Interviewer: The target is a hemerythrin-like domain-containing protein from Pseudomonadota: MPRTGVLLSLSREHHTSLVIARAARNAAESNDAALYLTAVKRIEAHWHDMLASHFAQEEALLQLVEDTLDTEIVSRILAEHEELCMLACESCALDSAVRLRRFGDLLAAHVRYEERVLFPQIQSHPRIADETEEPY

The starting binder is a nanobody, numbered sequentially along its chain: EVQLVESGGGVVQPGGSLRLSCAASGSTFSRKTMAWYRQAPGKQRELVALINSIGAIFSADSVKGRFTISRVNAKDTVYLQMNSLRPEDTALYYCYMWDFGSGKWHSYWGQGTLVTVSS

Folding the sequences together gives this model.
């Protein structure tokens, strides 16, 4: 089933996130401190430029369709949003290589989980598939 | 028990500004997601703006650049600053709070505050 509306928009943003996740992993594996610094600034910018709003919008969708979701899916999405925020935050205290590897791995896995598990469960919901929306 | 009390609605001319407030009581505010929804006559309720527990913000395209959500956790209050108001912004504005904990949704609605934009 092709994605439409808000899920299509979110899926397009996921492409950017996968590129950034890959770059973070590559930097972590480089053993090059200059590449670590550049990659850290890139993940911090990605948080501010796109991910924060992206996560907030996804959380609005979780609430909108709460009557149809497995609670385990919701728990995982919210926990991963929180951890990704911590890893992308300028105050993160982790060693740069560790931070970059964890961020890259978690973001890629998170995007795949949303695309393969979350979005298929919600894409046919009347409030997602239809532009006419109303709380039950 | 959780209670949400909105204020700040009123009648304003096109191009004007209003600031809505929503005071929360009876729960730990800093760990909750807060939002503003609105419902215009004959229309479905729609999300206007949301701020989650970690401070991430989403705003609907129809209000982006004009409306700003913010929160002050020490006051247990969320705000909606509405600038450049248009007649189509006329609606009943609802404060909403939710979280997900222990495998269960917890959600609460205010009673709403009316915003009318007309000349």
């Amino acid at each position: 089933m092709p994605r439409t509306g808000v899920l299509l928009s979110l899926s397009r943003e996921h492409h950017t996130s996968l590129v950034i996740a890959r770059a973070a992993r590559n930097a972590a594996e480089s053993n090059d401190a200059a590449l670590y610094l550049t990659a850290v600034k890139r993940i911090e910018a990605h948080w501010h430029d796109m991910l924060a709003s992206h996560f907030a919008q996804e959380e609005a969708l979780l609430q909108l369709v709460e009557d149809t979701l497995d609670t385990e899916i919701v728990s995982r999405i919210l926990a991963e949003h929180e951890e990704l925020c911590m890893l992308a935050c300028e105050s993160c205290a982790l060693d740069s290589a560790v931070r970059l590897r964890r961020f890259g791995d978690l973001l890629a896995a998170h995007v795949r989980y949303e695309e393969r598990v979350l979005f298929p469960q919600i894409q046919s919901h009347p409030r997602i598939a239809d532009e006419t929306e109303e709380p039950y | 028990e959780v209670q949400l009390v909105e204020s700040g609605g009123g009648v304003v001319q096109p191009g004007g500004s209003l600031r809505l407030s929503c005071a929360a009581s009876g729960s730990t505010f800093s760990r909750k997601t807060m939002a503003w929804y609105r419902q215009a006559p004959g229309k479905q309720r729609e999300l206007v703006a949301l701020i989650n527990s970690i401070g991430a913000i989403f705003s609907a395209d129809s209000v982006k650049g004009r409306f700003t959500i913010s929160r002050v956790n020490a006051k247990d209050t969320v705000y909606l600053q509405m600038n450049s108001l248009r007649p189509e912004d006329t609606a009943l504005y609802y404060c909403y709070m939710w979280d997900f904990g222990s495998g269960k949704w917890h959600s609460y609605w205010g009673q709403g505050t009316l915003v009318t934009v007309s000349s």

How does it sit on the target?

Designer: It lies across a helical surface. In CDR2, the binder's L50 and F58 cover the target's A56, with L50 also reaching A60 and F58 reaching Q57. Binder N52 hydrogen-bonds to target E59, while binder I54 and A56 rest on target C85 and A52, respectively. Binder Y37 and Y96 hydrogen-bond to target Q63, and the CDR3 rings W98, F100 and W105 spread over a patch including target Q63, V74 and L78. All structures and binding outcomes here are computed, and none has been tested experimentally.

Interviewer: What happens with F58Y, Y96N and F100A together?

Designer: Predicted binding is weaker. Binder F100 lies against target T71, V74, S75 and L78, whereas alanine only grazes the last three. Binder N96 keeps the hydrogen bond to target Q63 without the packing, and Y58 adds contact with target A60. The pose shifts, and despite new contacts elsewhere, binder W105 loses much of its footing. Removing the two rings plausibly unsettles CDR3, though no single mutation can be blamed.

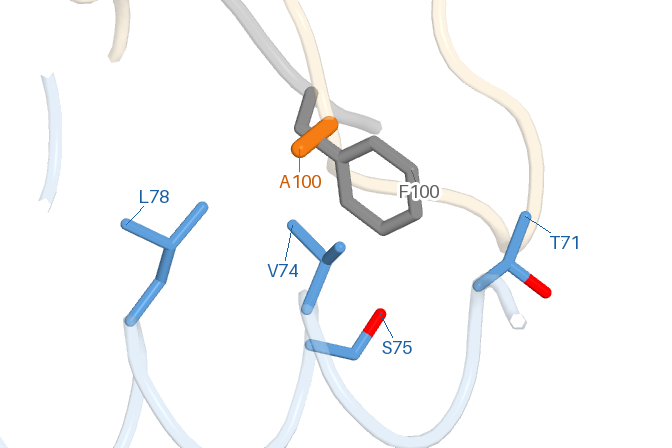
F100A beside target T71, V74, S75 and L78, with the old side chain gray, the new one orange and target residues blue. Each close-up shows one of several predicted models, with close polar atoms joined by dashes; some don't hold up in repeat predictions, and the text doesn't count them.

Interviewer: How about L50R with I57V?

Designer: That pair is expected to reduce affinity sharply. No reliable pose emerges, so the new contacts are unknown. In the parent, the best design so far, L50 covers target A56 and A60, while I57 only brushes the surface. A long, charged arginine probably suits that small nonpolar patch poorly.

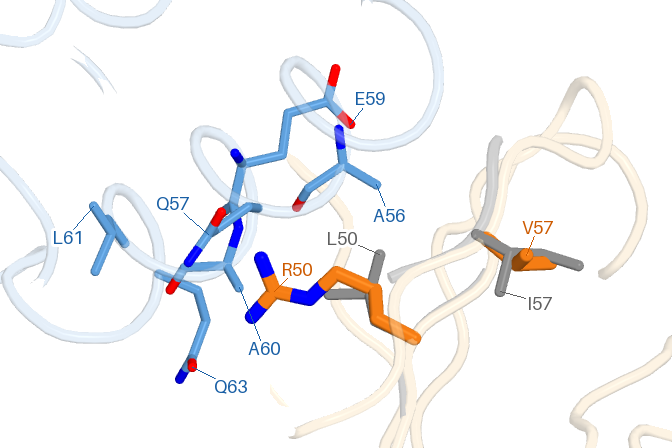
L50R and I57V laid onto the parent's pose, near target A56, E59, A60 and Q63.

Interviewer: And I57T, G103K and W105F?

Designer: Predicted binding is essentially unchanged, so the parent stays. Binder K103 forms a salt bridge with target E72, which glycine cannot do. However, F105 keeps only target E66 and V74, giving up the tryptophan's contacts with L62 and Q63. Binder position 57 remains peripheral. A gain and a loss may be cancelling.

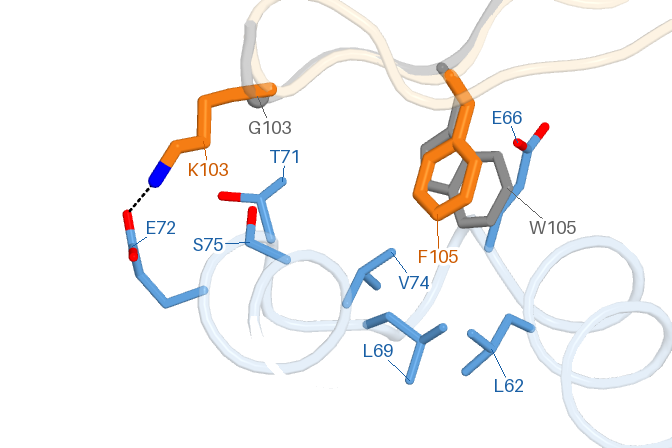
W105F and G103K with target L62, E66, E72 and V74.

Interviewer: What do A56V and F100N do?

Designer: Predicted binding is much weaker, and the variant cannot be placed with confidence. Valine adds bulk where binder A56 meets target A52, and asparagine puts a polar amide where the parent's ring covers target V74 and L78. Either could be responsible.

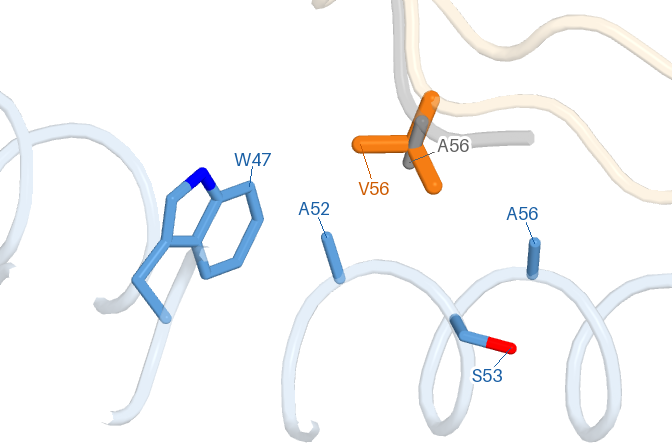
Binder A56V near target W47, A52, S53 and A56.

Interviewer: Suppose A56V comes with F58Y and G103T.

Designer: A large drop in affinity is expected, again without a dependable pose. The parent's A56 and F58 both sit against the target, while G103 hardly reaches it. Both variants containing A56V fare badly, which suggests limited room near target A52, but neither isolates that mutation.

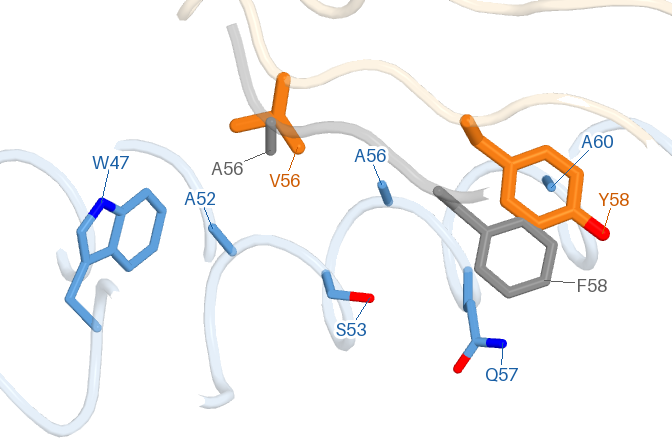
Binder F58Y and A56V with target W47, A52, A56, Q57 and A60.

Interviewer: What about R31K and S102D?

Designer: These are expected to enhance affinity, and the variant becomes the parent. Binder R31 only skims target E82, and neither new side chain makes a steady contact. Elsewhere, the backbone of binder I57 gains a hydrogen bond to target S53, while binder N52 stops packing against target E59. The contacts do not clearly explain the gain.

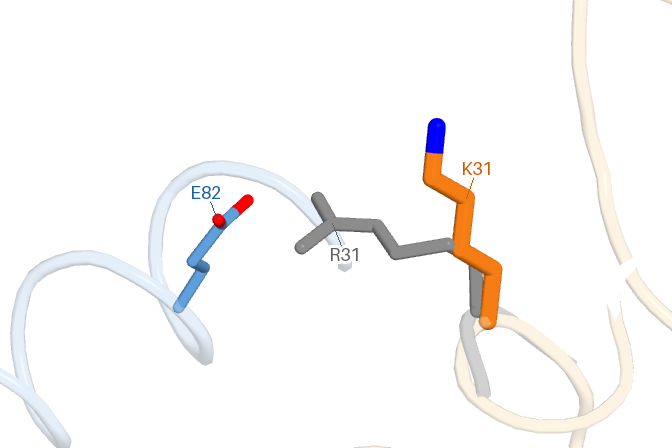
R31K near target E82.

Interviewer: How does L50Y with I54E fare?

Designer: Predicted binding is far weaker. Binder Y50 retains the leucine's contacts and adds a hydrogen bond to target E59. But E54 loses the isoleucine's contact with target W47 and brings a negative charge close to target E82. The backbone bond to target S53 also goes. Charge repulsion is a plausible cause, although the bulkier tyrosine may contribute.

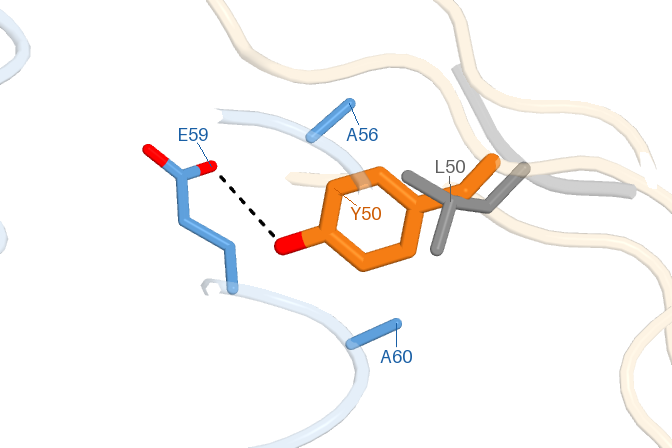
L50Y with target A56, E59 and A60.

Interviewer: And F58Q together with W105H?

Designer: They are expected to reduce affinity greatly, and no trustworthy pose results. In the parent, F58 covers target A56 and Q57, and W105 spans target L62, Q63, E66 and V74. Smaller, more polar replacements probably bury less surface in both places.

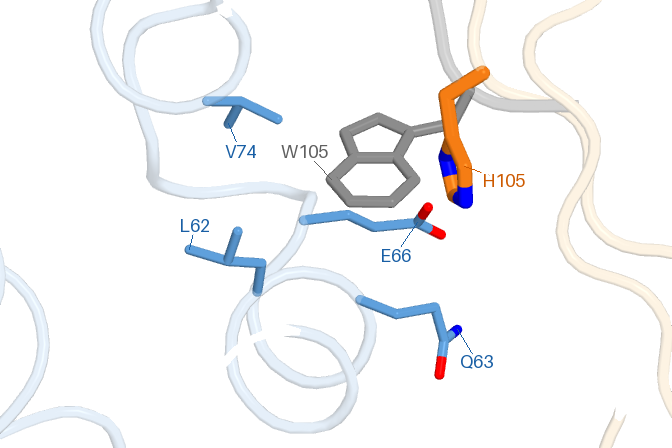
W105H laid onto the parent's pose, with target L62, Q63, E66 and V74.

Interviewer: What follows from L50Y, A56P and F58M?

Designer: Much weaker predicted binding, with no settled placement to inspect. All three binder positions normally fit against the target's alanine-rich stretch, around A52, A56 and A60. Changing their shapes together may spoil that fit, and proline could also distort the CDR2 backbone.

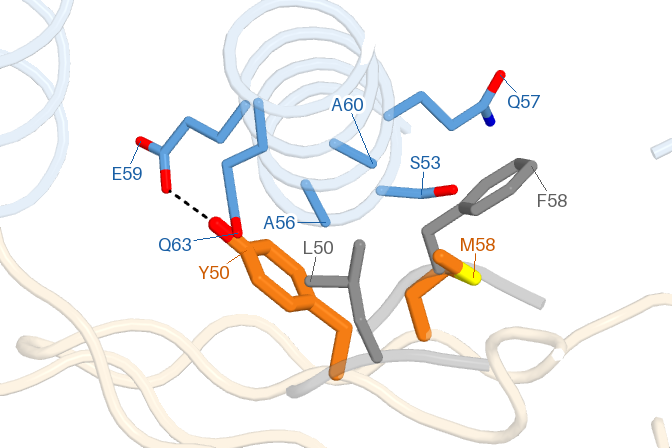
F58M and L50Y near target A56, Q57, E59 and A60.

Interviewer: How about I57D and Y96W?

Designer: Affinity is expected to fall steeply. Binder D57 loses the parent's backbone bond to target S53. Binder W96 still leans on target Q63 but lacks the tyrosine's hydrogen bond. The pose moves, bringing binder W98 toward target E66 and taking F100 off target V74 and S75. The larger ring may force that movement, but its effect cannot be separated from the new charge.

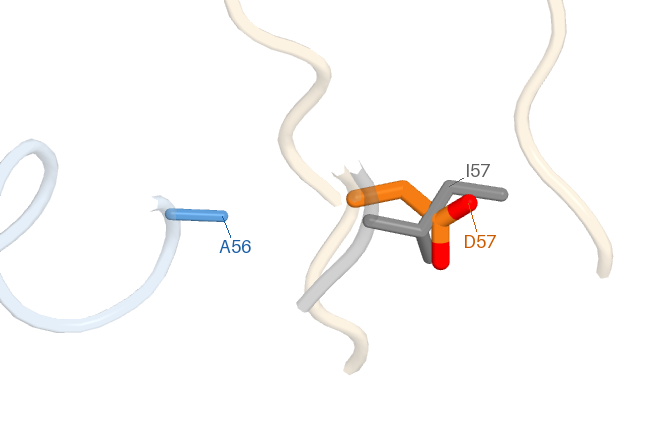
I57D beside target A56.

Interviewer: What happens with M34F and G103K?

Designer: Predicted binding is stronger, and both are carried forward. Where glycine only grazes target T71, binder K103 forms a salt bridge with target E72. Binder K31 also pairs with target E82, although the backbone bond to target S53 is lost. Matching these acidic residues with lysines probably helps. Binder F34 has no steady target contact, so any contribution from it is likely indirect.

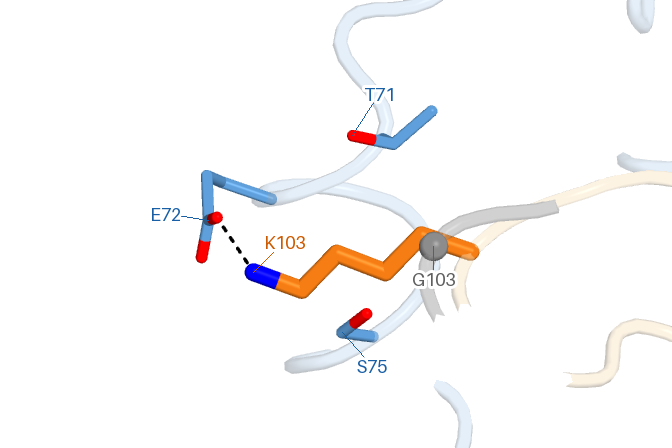
G103K with target T71, E72 and S75.

Interviewer: And F29S with I57T?

Designer: This variant is expected to reduce affinity. Binder position 29 makes no steady target contact before or after, and position 57 stays marginal, so the contacts offer little explanation. Phenylalanine at 29 often supports the CDR1 fold in nanobodies, and serine may remove that support.

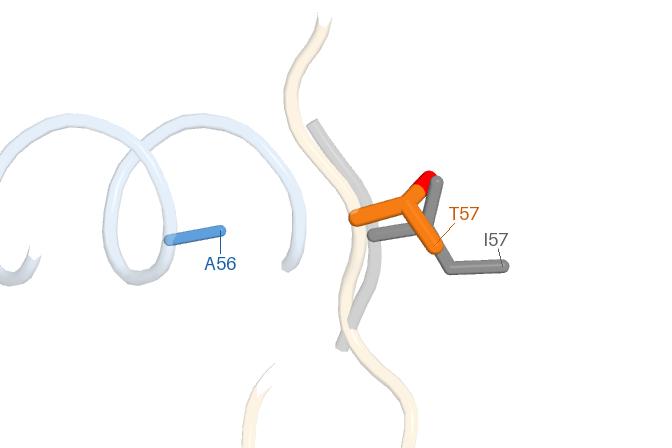
I57T beside target A56.

Interviewer: What about I57T combined with D99Y and F100V?

Designer: Predicted binding is stronger, making this the new parent. Binder V100 keeps only target V74 from the ring's broad patch, Y99 has no steady contact, and T57 remains at the edge. Elsewhere, binder K31 settles against target E82, and Y37 gains packing and a hydrogen bond with target Q63 as Y96 loses its own bond there. The benefit may come from this rearrangement, though no one mutation can take the credit.

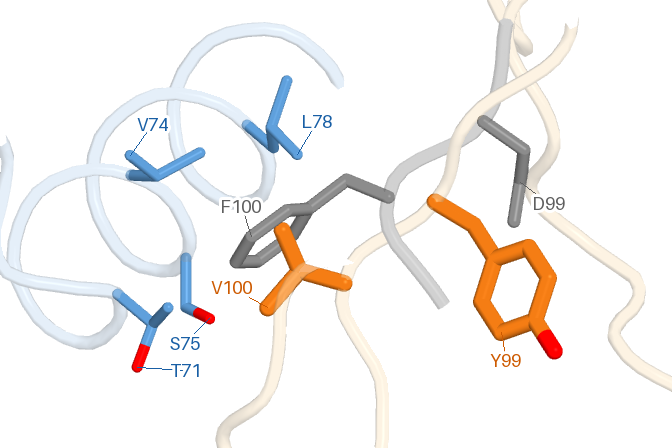
F100V and D99Y with target T71, V74, S75 and L78.

Interviewer: How do F58I and K103Y fare?

Designer: They are expected to reduce affinity severely, leaving the pose uncertain. In this parent, F58 contacts target A56, Q57, A60 and Y136, and the backbone of K103 hydrogen-bonds to target T71. A branched isoleucine may fail to replace the flat ring, while tyrosine removes a positive charge near an acidic surface.

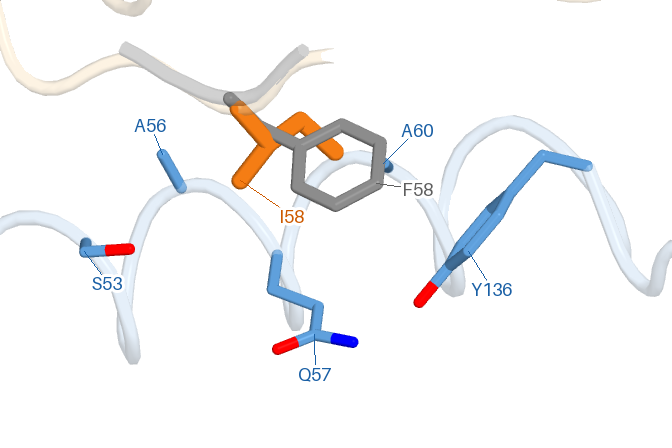
F58I laid onto the parent's pose, near target A56, Q57, A60 and Y136.

Interviewer: And F58Q, Y96H and K104Q?

Designer: Predicted binding is weaker. Binder Q58 gains a hydrogen bond to target Q57 but loses target A60 and Y136. Binder H96 stays against target Q63 without the tyrosine's bond to target E66, and position 104 remains marginal. Binder Y37 and W98 also lose some hold on target Q63. The new bond apparently cannot offset these losses.

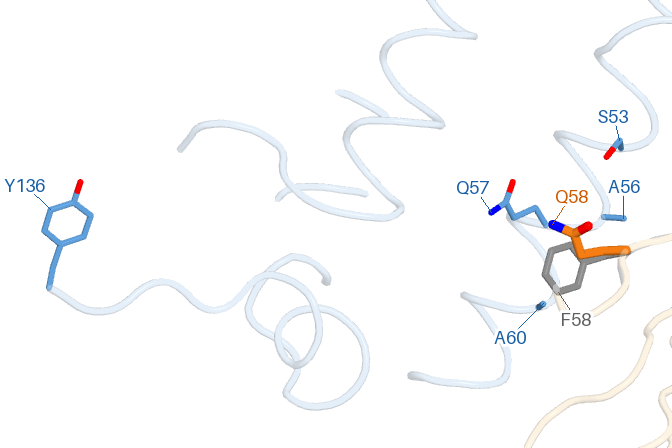
F58Q with target A56, Q57, A60 and Y136.

Interviewer: Which design comes out best overall?

Designer: The one carrying R31K, M34F, I57T, D99Y, F100V, S102D and G103K. Its predicted binding is far stronger than the starting design's, and its interface is modelled with confidence.

Its sequence is: EVQLVESGGGVVQPGGSLRLSCAASGSTFSKKTFAWYRQAPGKQRELVALINSIGATFSADSVKGRFTISRVNAKDTVYLQMNSLRPEDTALYYCYMWYVGDKKWHSYWGQGTLVTVSS

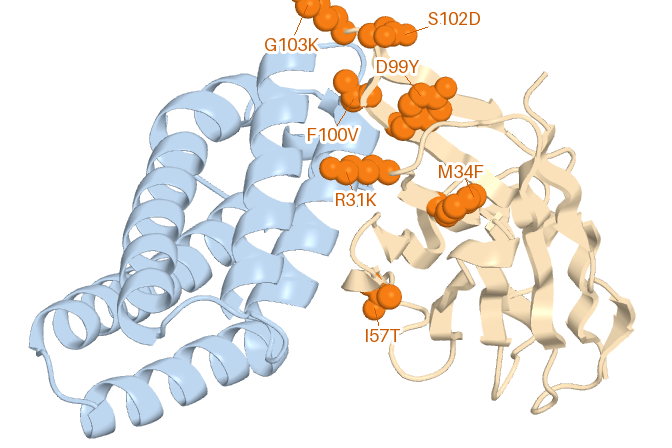
The final complex, with the target pale blue, the binder pale orange and side chains that differ from the start as orange spheres.

Interviewer: So what does this target want from a binder?

Designer: The predictions favor a close nonpolar fit from CDR2: leucine at 50, alanine at 56 and phenylalanine at 58 against the target's alanine-rich helix, and isoleucine at 54 by target W47 and C85. Binder N52 supplies a hydrogen bond to target E59. Around target Q63 and E66, they favor aromatic side chains that can both pack and hydrogen-bond, namely the binder's Y37, Y96, W98 and W105. Binder position 100 appears to need a hydrophobic group on target V74, and valine can suffice. Lysines at 31 and 103 suit the acidic edges, although only K31 holds a salt bridge in the final model.

The predictions argue against an acid near target E82, bulky or charged replacements over the alanines, and giving up the binder's F58 or Y96. Because the mutations come in groups, each of these preferences remains an inference.